Biochemist: How does a binder grip a surface where greasy side chains lie among charged ones and exposed backbone needs hydrogen-bond partners? That is the problem posed by this response regulatory domain-containing protein from Leptospira.

The target sequence is: MNFWLIDDDTIYIMIAKRFLAKDGRTKKLRDFQDGEVALKQLQTLSTNSEELPDAILLDINMPFMDGWQFLDEFKKIQGGLAKKITIFMVSSSVDERDIVKANSFPEVKGYLSKPLTQDHIQRLYNDLT

The starting nanobody is: EVQLVESGGGLVQPGGSLRLSCAASGFTVSDYNMHWVRQAPGKGLEWIGRISSEGELDYAPSLKSLVTISRDNSKNTLYLQMNSLRAEDTATYYCVRITIYPGNYYQAHWGQGTTVTVSS

Here is the predicted structure of the unmutated complex.
């Protein structure tokens, strides 16, 4: 499984990468602190299934392009990508209204509170298979 | 299998009232936080309110005087009562269950929706 982490919180990224890298099913990890840069990379890699992510951990609150804006743009381009990408929303706070809103996007599978835990890793892989 | 099936939608005149139902199967409705949301044609999702597993109610401020959420545990069914309906209440209405997994991992399970049209 290839994972992308789109999050401006460098501490969260560092911890999340460690947890994901420990799982033998994790093949490639990339991180982005800017949703717009990540979106451009998806388009650049659109025909390259080996480099495209299987899953994205997407933070809601980011400068410039927030997680909601990213989802809106991703929806427009996903049909041209070489594989299906599953999105998991990430937030430091839990608001059930945000959970409901996130799951109204068909590509969003689940919603995680920070920090990333081993239970999250098991759940992510259960939902991807 | 978790299923949510909304019903009770249809054509209603302005100023009328309507009660929507959400029949749940595969889980006990009172064990979960349950939500009502709606989406008008060409518009974004609008949150209406929720009932917690403990029975606590919360509503969107703009709708608080117009709607009531309730449940009937003997029928495993969630309800949305709507009063003083207006053209802007025309939408597809959904019930949504929040599931919490270990480690604060969350999913929402959606019904298919029921359509309400408010027109004279």
């Amino acid at each position: 499984m290839n994972f992308w982490l789109i999050d401006d919180d460098t501490i969260y990224i560092m911890i999340a990468k460690r947890f994901l890298a420990k799982d033998g099913r994790t093949k490639k990890l990339r991180d982005f602190q800017d949703g717009e840069v990540a979106l451009k990379q998806l388009q650049t890699l659109s025909t390259n299934s080996e480099e495209l992510p299987d899953a994205i951990l997407l933070d809601i609150n980011m400068p410039f392009m927030d997680g909601w804006q990213f989802l809106d743009e991703f929806k427009k381009i996903q049909g041209g990508l070489a594989k299906k990408i599953t999105i998991f929303m990430v937030s430091s706070s839990v608001d059930e209204r945000d959970i409901v809103k996130a799951n109204s996007f068909p590509e969003v599978k689940g919603y995680l509170s920070k920090p990333l835990t081993q239970d999250h890793i098991q759940r992510l892989y259960n939902d991807l298979t | 299998e978790v299923q949510l099936v909304e019903s009770g939608g249809g054509l209603v005149q302005p100023g009328g009232s309507l009660r929507l139902s959400c029949a749940a199967s595969g889980f006990t409705v009172s064990d979960y936080n349950m939500h009502w949301v709606r989406q008008a044609p060409g518009k974004g999702l609008e949150w209406i309110g929720r009932i917690s597993s403990e029975g606590e109610l919360d509503y969107a401020p703009s709708l608080k005087s117009l709607v009531t959420i309730s449940r009937d545990n003997s029928k495993n069914t969630l309800y949305l009562q709507m009063n003083s309906l207006r053209a802007e209440d025309t939408a597809t209405y959904y019930c949504v269950r929040i599931t919490i997994y270990p480690g604060n991992y969350y999913q929402a399970h959606w019904g298919q929706g029921t359509t309400v049209t408010v027109s004279s």

Structural biologist: It relies mainly on its CDR3 loop, which lies along a target strand and reaches the neighbouring helices. Every structure and effect here comes from a computed model and its rating of the interface, not from measurement.

Biochemist: Take the start as our working design. Could Q107W boost binding?

Structural biologist: No, it is predicted to reduce binding sharply. Gln107 in CDR3 hydrogen-bonds to the target's Asp127 and the backbone of its Lys109. Tryptophan leaves no reliable pose, perhaps because its bulky ring cannot reproduce the amide's bonds.

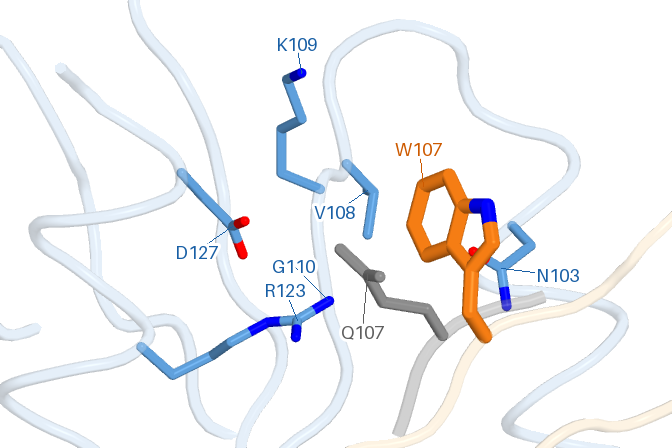
Q107W near target Lys109 and Asp127, with the old side chain gray, the new one orange and target residues blue. The close-ups each come from a single predicted structure, whose polar contacts are dashed; some don't hold up in repeat predictions, and the text doesn't count them.

Biochemist: Does binding get worse or better with A108N?

Structural biologist: Much worse, the prediction says. Ala108 in CDR3 rests against target Asn103 and hydrogen-bonds to it through its own backbone. The variant cannot be placed confidently, which suggests little room for a larger side chain.

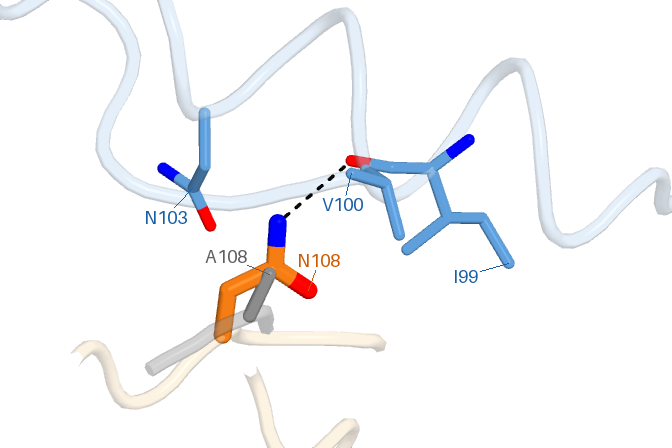
A108N beside target Ile99, Val100 and Asn103.

Biochemist: After N104Y, does the nanobody bind more or less tightly?

Structural biologist: Less tightly, as modelled. Asn104 in CDR3 makes a backbone-to-backbone hydrogen bond with target Ser113. Tyrosine could in principle keep that bond, yet the pose becomes uncertain, so its ring may disturb the loop's fit.

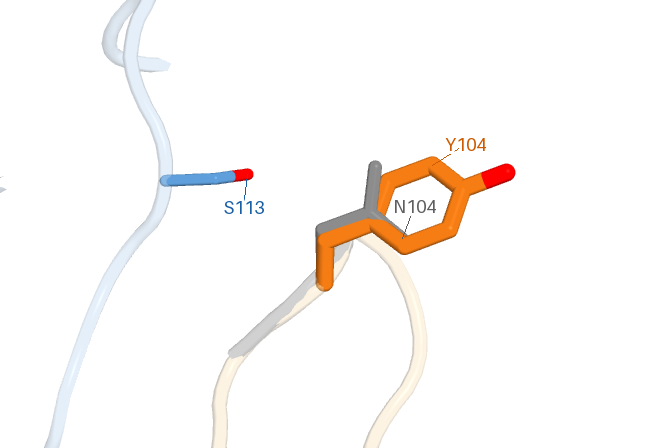
N104Y beside target Ser113.

Biochemist: Does Y101S improve binding, or is it a liability?

Structural biologist: It is a large predicted liability. Tyr101 in CDR3 lies against target Arg123, and aromatic rings suit arginine's flat, charged end. Serine offers no such surface, which may be why no dependable pose emerges.

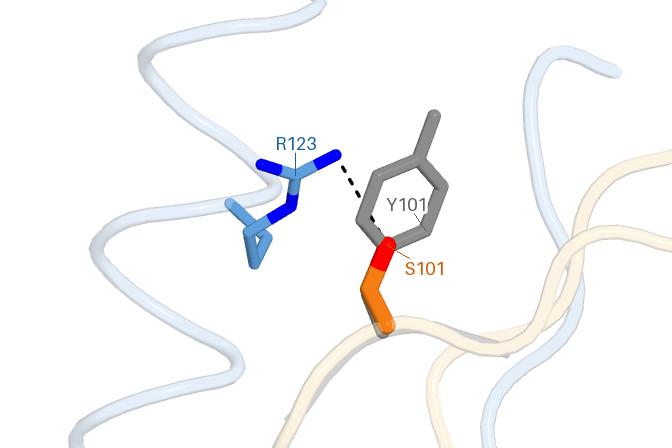
Y101S beside target Arg123.

Biochemist: Would Y106E damage the interface?

Structural biologist: Yes, computed binding suffers badly. Tyr106 in CDR3 nestles among target Val94, Ile99 and Tyr111, and pairs its backbone with that of Tyr111. Glutamate gives no trustworthy pose, plausibly because burying a charge in this hydrophobic patch is costly.

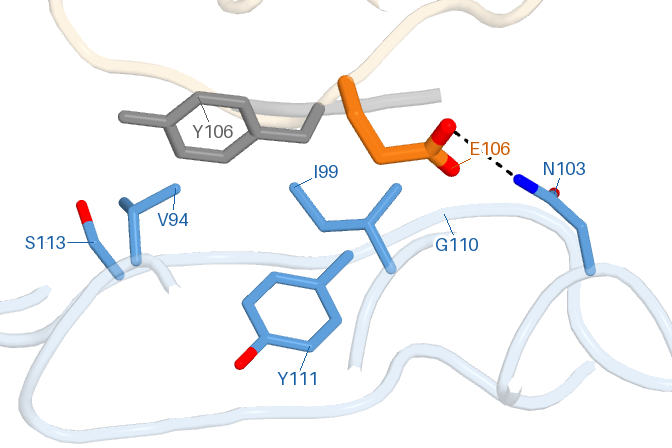
Y106E among target Val94, Ile99 and Tyr111.

Biochemist: Could the opposite charge, Y106K, strengthen binding?

Structural biologist: No, expected binding falls steeply, again without a settled pose. Since both charges fare poorly, I infer that the patch prefers tyrosine's uncharged ring.

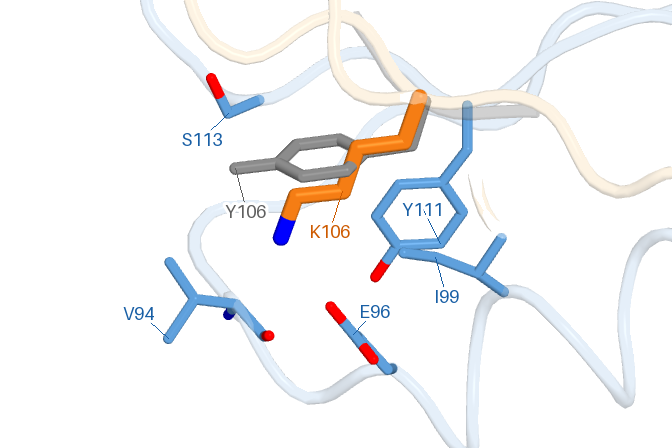
Y106K among target Val94, Glu96, Ile99 and Tyr111.

Biochemist: Is binding worse or better with A108Y?

Structural biologist: Far worse in the prediction, with no convincing placement. Asparagine and tyrosine differ chemically but both outsize alanine, so the close approach to target Asn103 probably calls for a small residue.

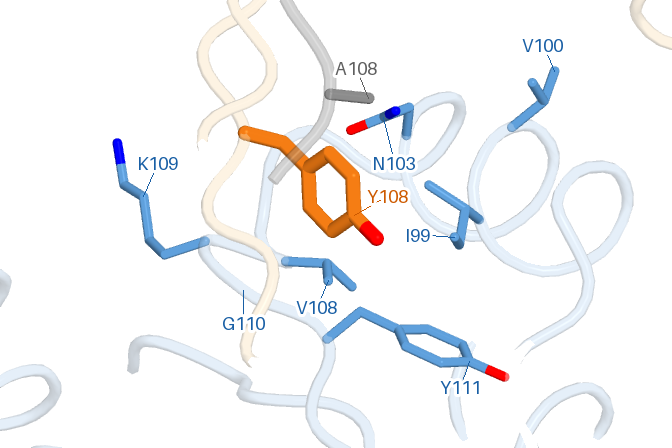
A108Y near target Ile99, Asn103 and Tyr111.

Biochemist: After R50E+Y101N, is the hold tighter or looser?

Structural biologist: Much looser, as computed, and the pose is unresolved. Arg50 in CDR2 only grazes target Glu96, but glutamate there could repel it. Meanwhile, Asn101 lacks the ring that meets target Arg123. I cannot apportion the loss between the replacements.

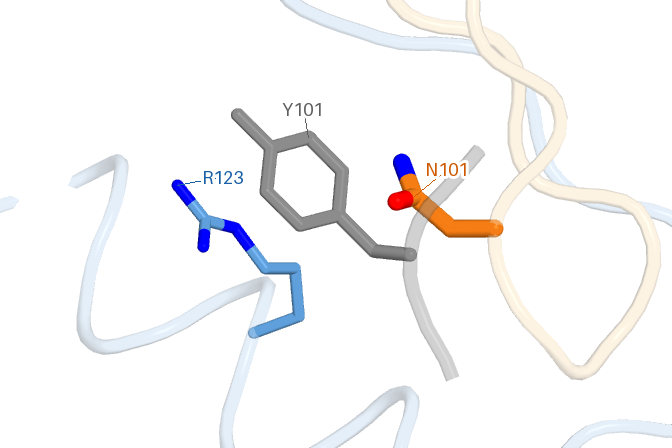
Y101N beside target Arg123, with the variant laid onto the earlier design's pose.

Biochemist: Is N33S an improvement or a liability?

Structural biologist: A large predicted improvement, and it enters the working design. Asn33 in CDR1 presses against target Glu96 and hydrogen-bonds to it. Serine keeps the bond without the packing. A compact hydroxyl suits a carboxylate, but these contacts don't explain so large a gain.

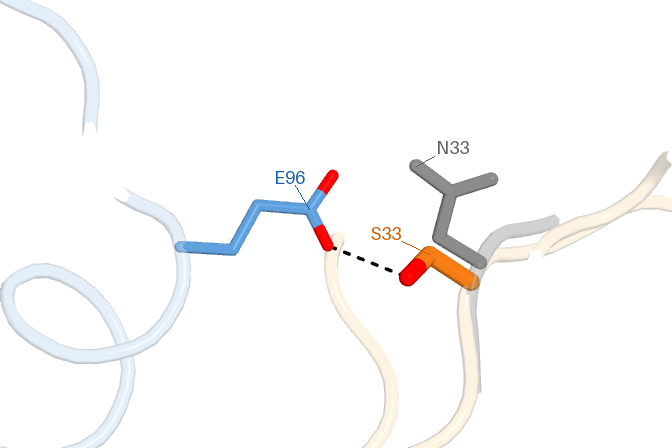
N33S beside target Glu96.

Biochemist: On that background, does Y101A harm the interface?

Structural biologist: Yes, modelled binding suffers greatly, so Tyr101 stays. Alanine still touches target Arg123, but has only a methyl group to offer. Together with the serine variant, this suggests that the ring's broad face matters.

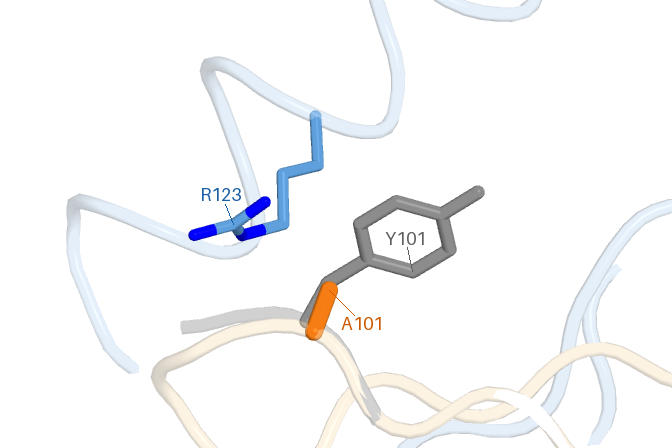
Y101A beside target Arg123.

Biochemist: Could I100T+N104G boost binding?

Structural biologist: Yes, the predicted boost is large, and both CDR3 replacements join the working design. Binder position 100 makes no consistent target contact before or after. Gly104 keeps the backbone pairing with target Ser113 and adds hydrogen bonds from its backbone to target Ser113 and His120. Glycine's flexibility may let the loop settle closer, which would also fit tyrosine's poorer showing, but neither replacement is examined alone.

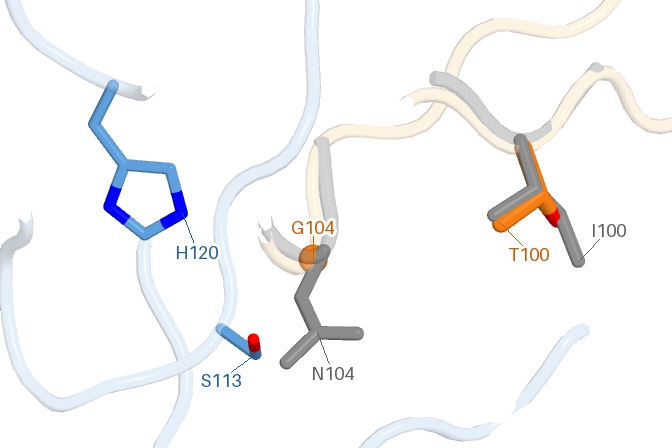
I100T+N104G with target Ser113 and His120.

Biochemist: Does T28S make binding worse or better?

Structural biologist: Most likely neither, by the prediction. Threonine and serine at this CDR1 position both lack a lasting contact with the target, and the working design keeps Thr28.

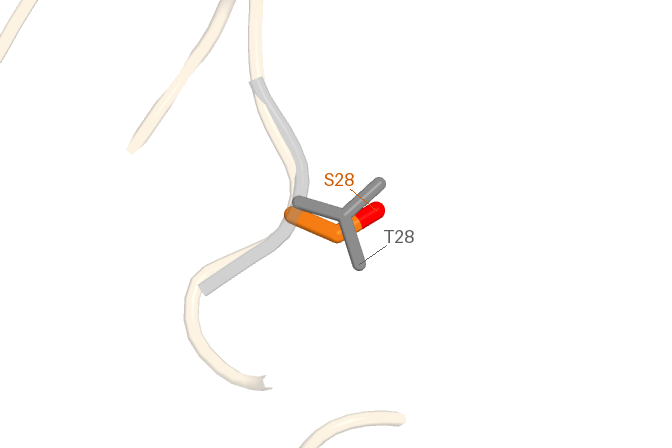
T28S, with no target residue close enough to be drawn.

Biochemist: After R50Q, does the nanobody bind more or less strongly?

Structural biologist: Less strongly, as modelled. In the present working design, Arg50 forms a salt bridge with target Glu96, whereas neutral glutamine merely brushes it. Losing the charge pair is the probable cause, and arginine stays.

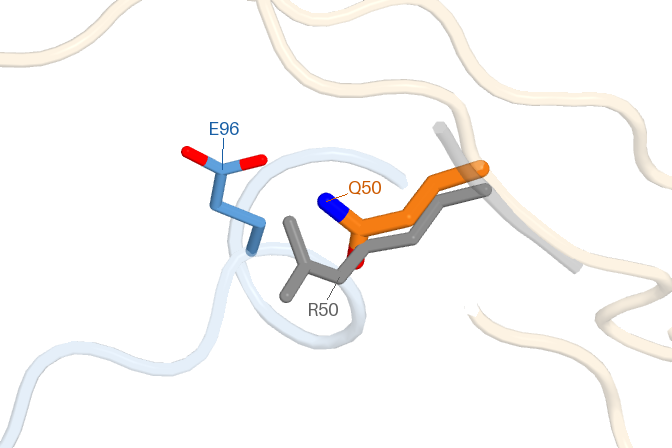
R50Q beside target Glu96.

Biochemist: Does Y106M+Q107Y help binding or hinder it?

Structural biologist: It is predicted to hinder binding severely and yields no reliable pose, so neither replacement is kept. Methionine is hydrophobic but lacks the ring that meets target Val94, Ile99 and Tyr111. Tyr107 gives up the amide that bonds to target Lys109 and Asp127. Either change, or both, could be responsible.

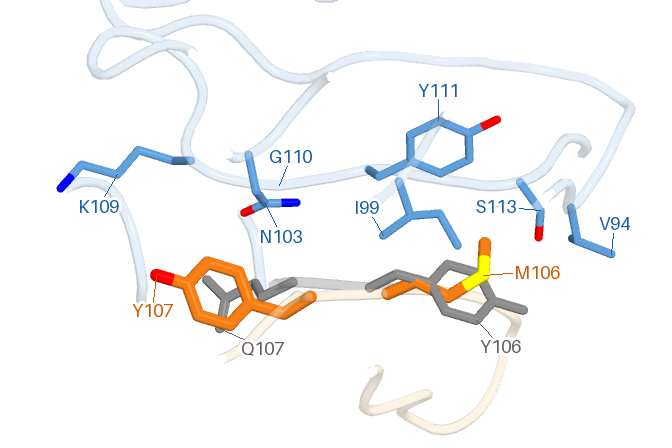
Y106M+Q107Y near target Val94, Ile99, Lys109 and Tyr111.

Biochemist: Would I98V damage the interface?

Structural biologist: No, computed binding benefits, and valine enters the working design. Ile98 in CDR3 contacts target Glu96, Ile99 and Val100. Valine, one carbon smaller, keeps Glu96 and Ile99, while the binder's Ala108 gains contact with Ile99. The trim may let the loop sit more snugly against that helix.

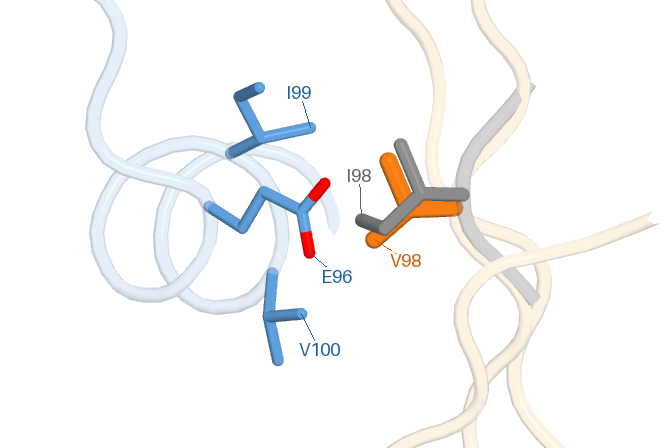
I98V against target Glu96, Ile99 and Val100.

Biochemist: Could S33N raise the affinity?

Structural biologist: No, predicted binding stays about level, and Ser33 remains. Asparagine keeps the hydrogen bond to target Glu96 and regains its packing. Serine's earlier advantage therefore seems to depend on the rest of the binder, though the contacts don't show why.

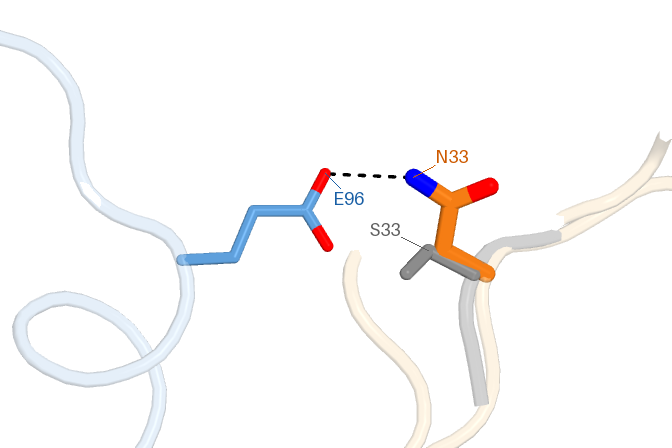
S33N beside target Glu96.

Biochemist: Which design ranks highest overall?

Structural biologist: The one carrying N33S+I98V+I100T+N104G. Its predicted binding is far better than the start's, and its interface is modelled with confidence.

Its sequence is: EVQLVESGGGLVQPGGSLRLSCAASGFTVSDYSMHWVRQAPGKGLEWIGRISSEGELDYAPSLKSLVTISRDNSKNTLYLQMNSLRAEDTATYYCVRVTTYPGGYYQAHWGQGTTVTVSS

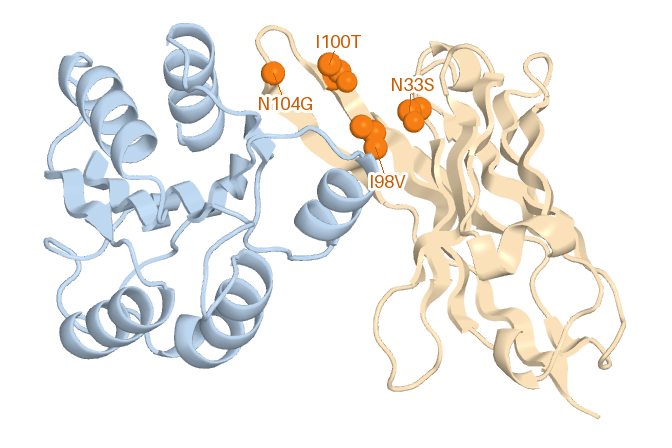
The whole final complex, with the target pale blue, the binder pale orange and the side chains that differ from the start as orange spheres.

Biochemist: What does this target want from a binder?

Structural biologist: The predictions favor a CDR3 that pairs its backbone with target Tyr111 and Ser113 while laying aromatic rings on the surrounding surface. The binder's Tyr106 covers the hydrophobic patch, and its Tyr101 meets target Arg123. Its Tyr105, never varied here, contacts target Phe88 and Leu112 and hydrogen-bonds to Asp127.

Around target Glu96, they favor a positive charge and hydrogen-bond donors, supplied by the binder's Arg50, His35 and Ser33, with Asn33 about as good in the final setting. Binder position 107 suits a slim polar glutamine that reaches the backbone of target Lys109. Small residues suit the close approaches: alanine at binder position 108, valine at 98 and, alongside Thr100, glycine at 104.

In the binder, the predictions argue against charge at 106, losing the ring at 101, neutralizing 50, large rings at 104 or 107, and added bulk at 108.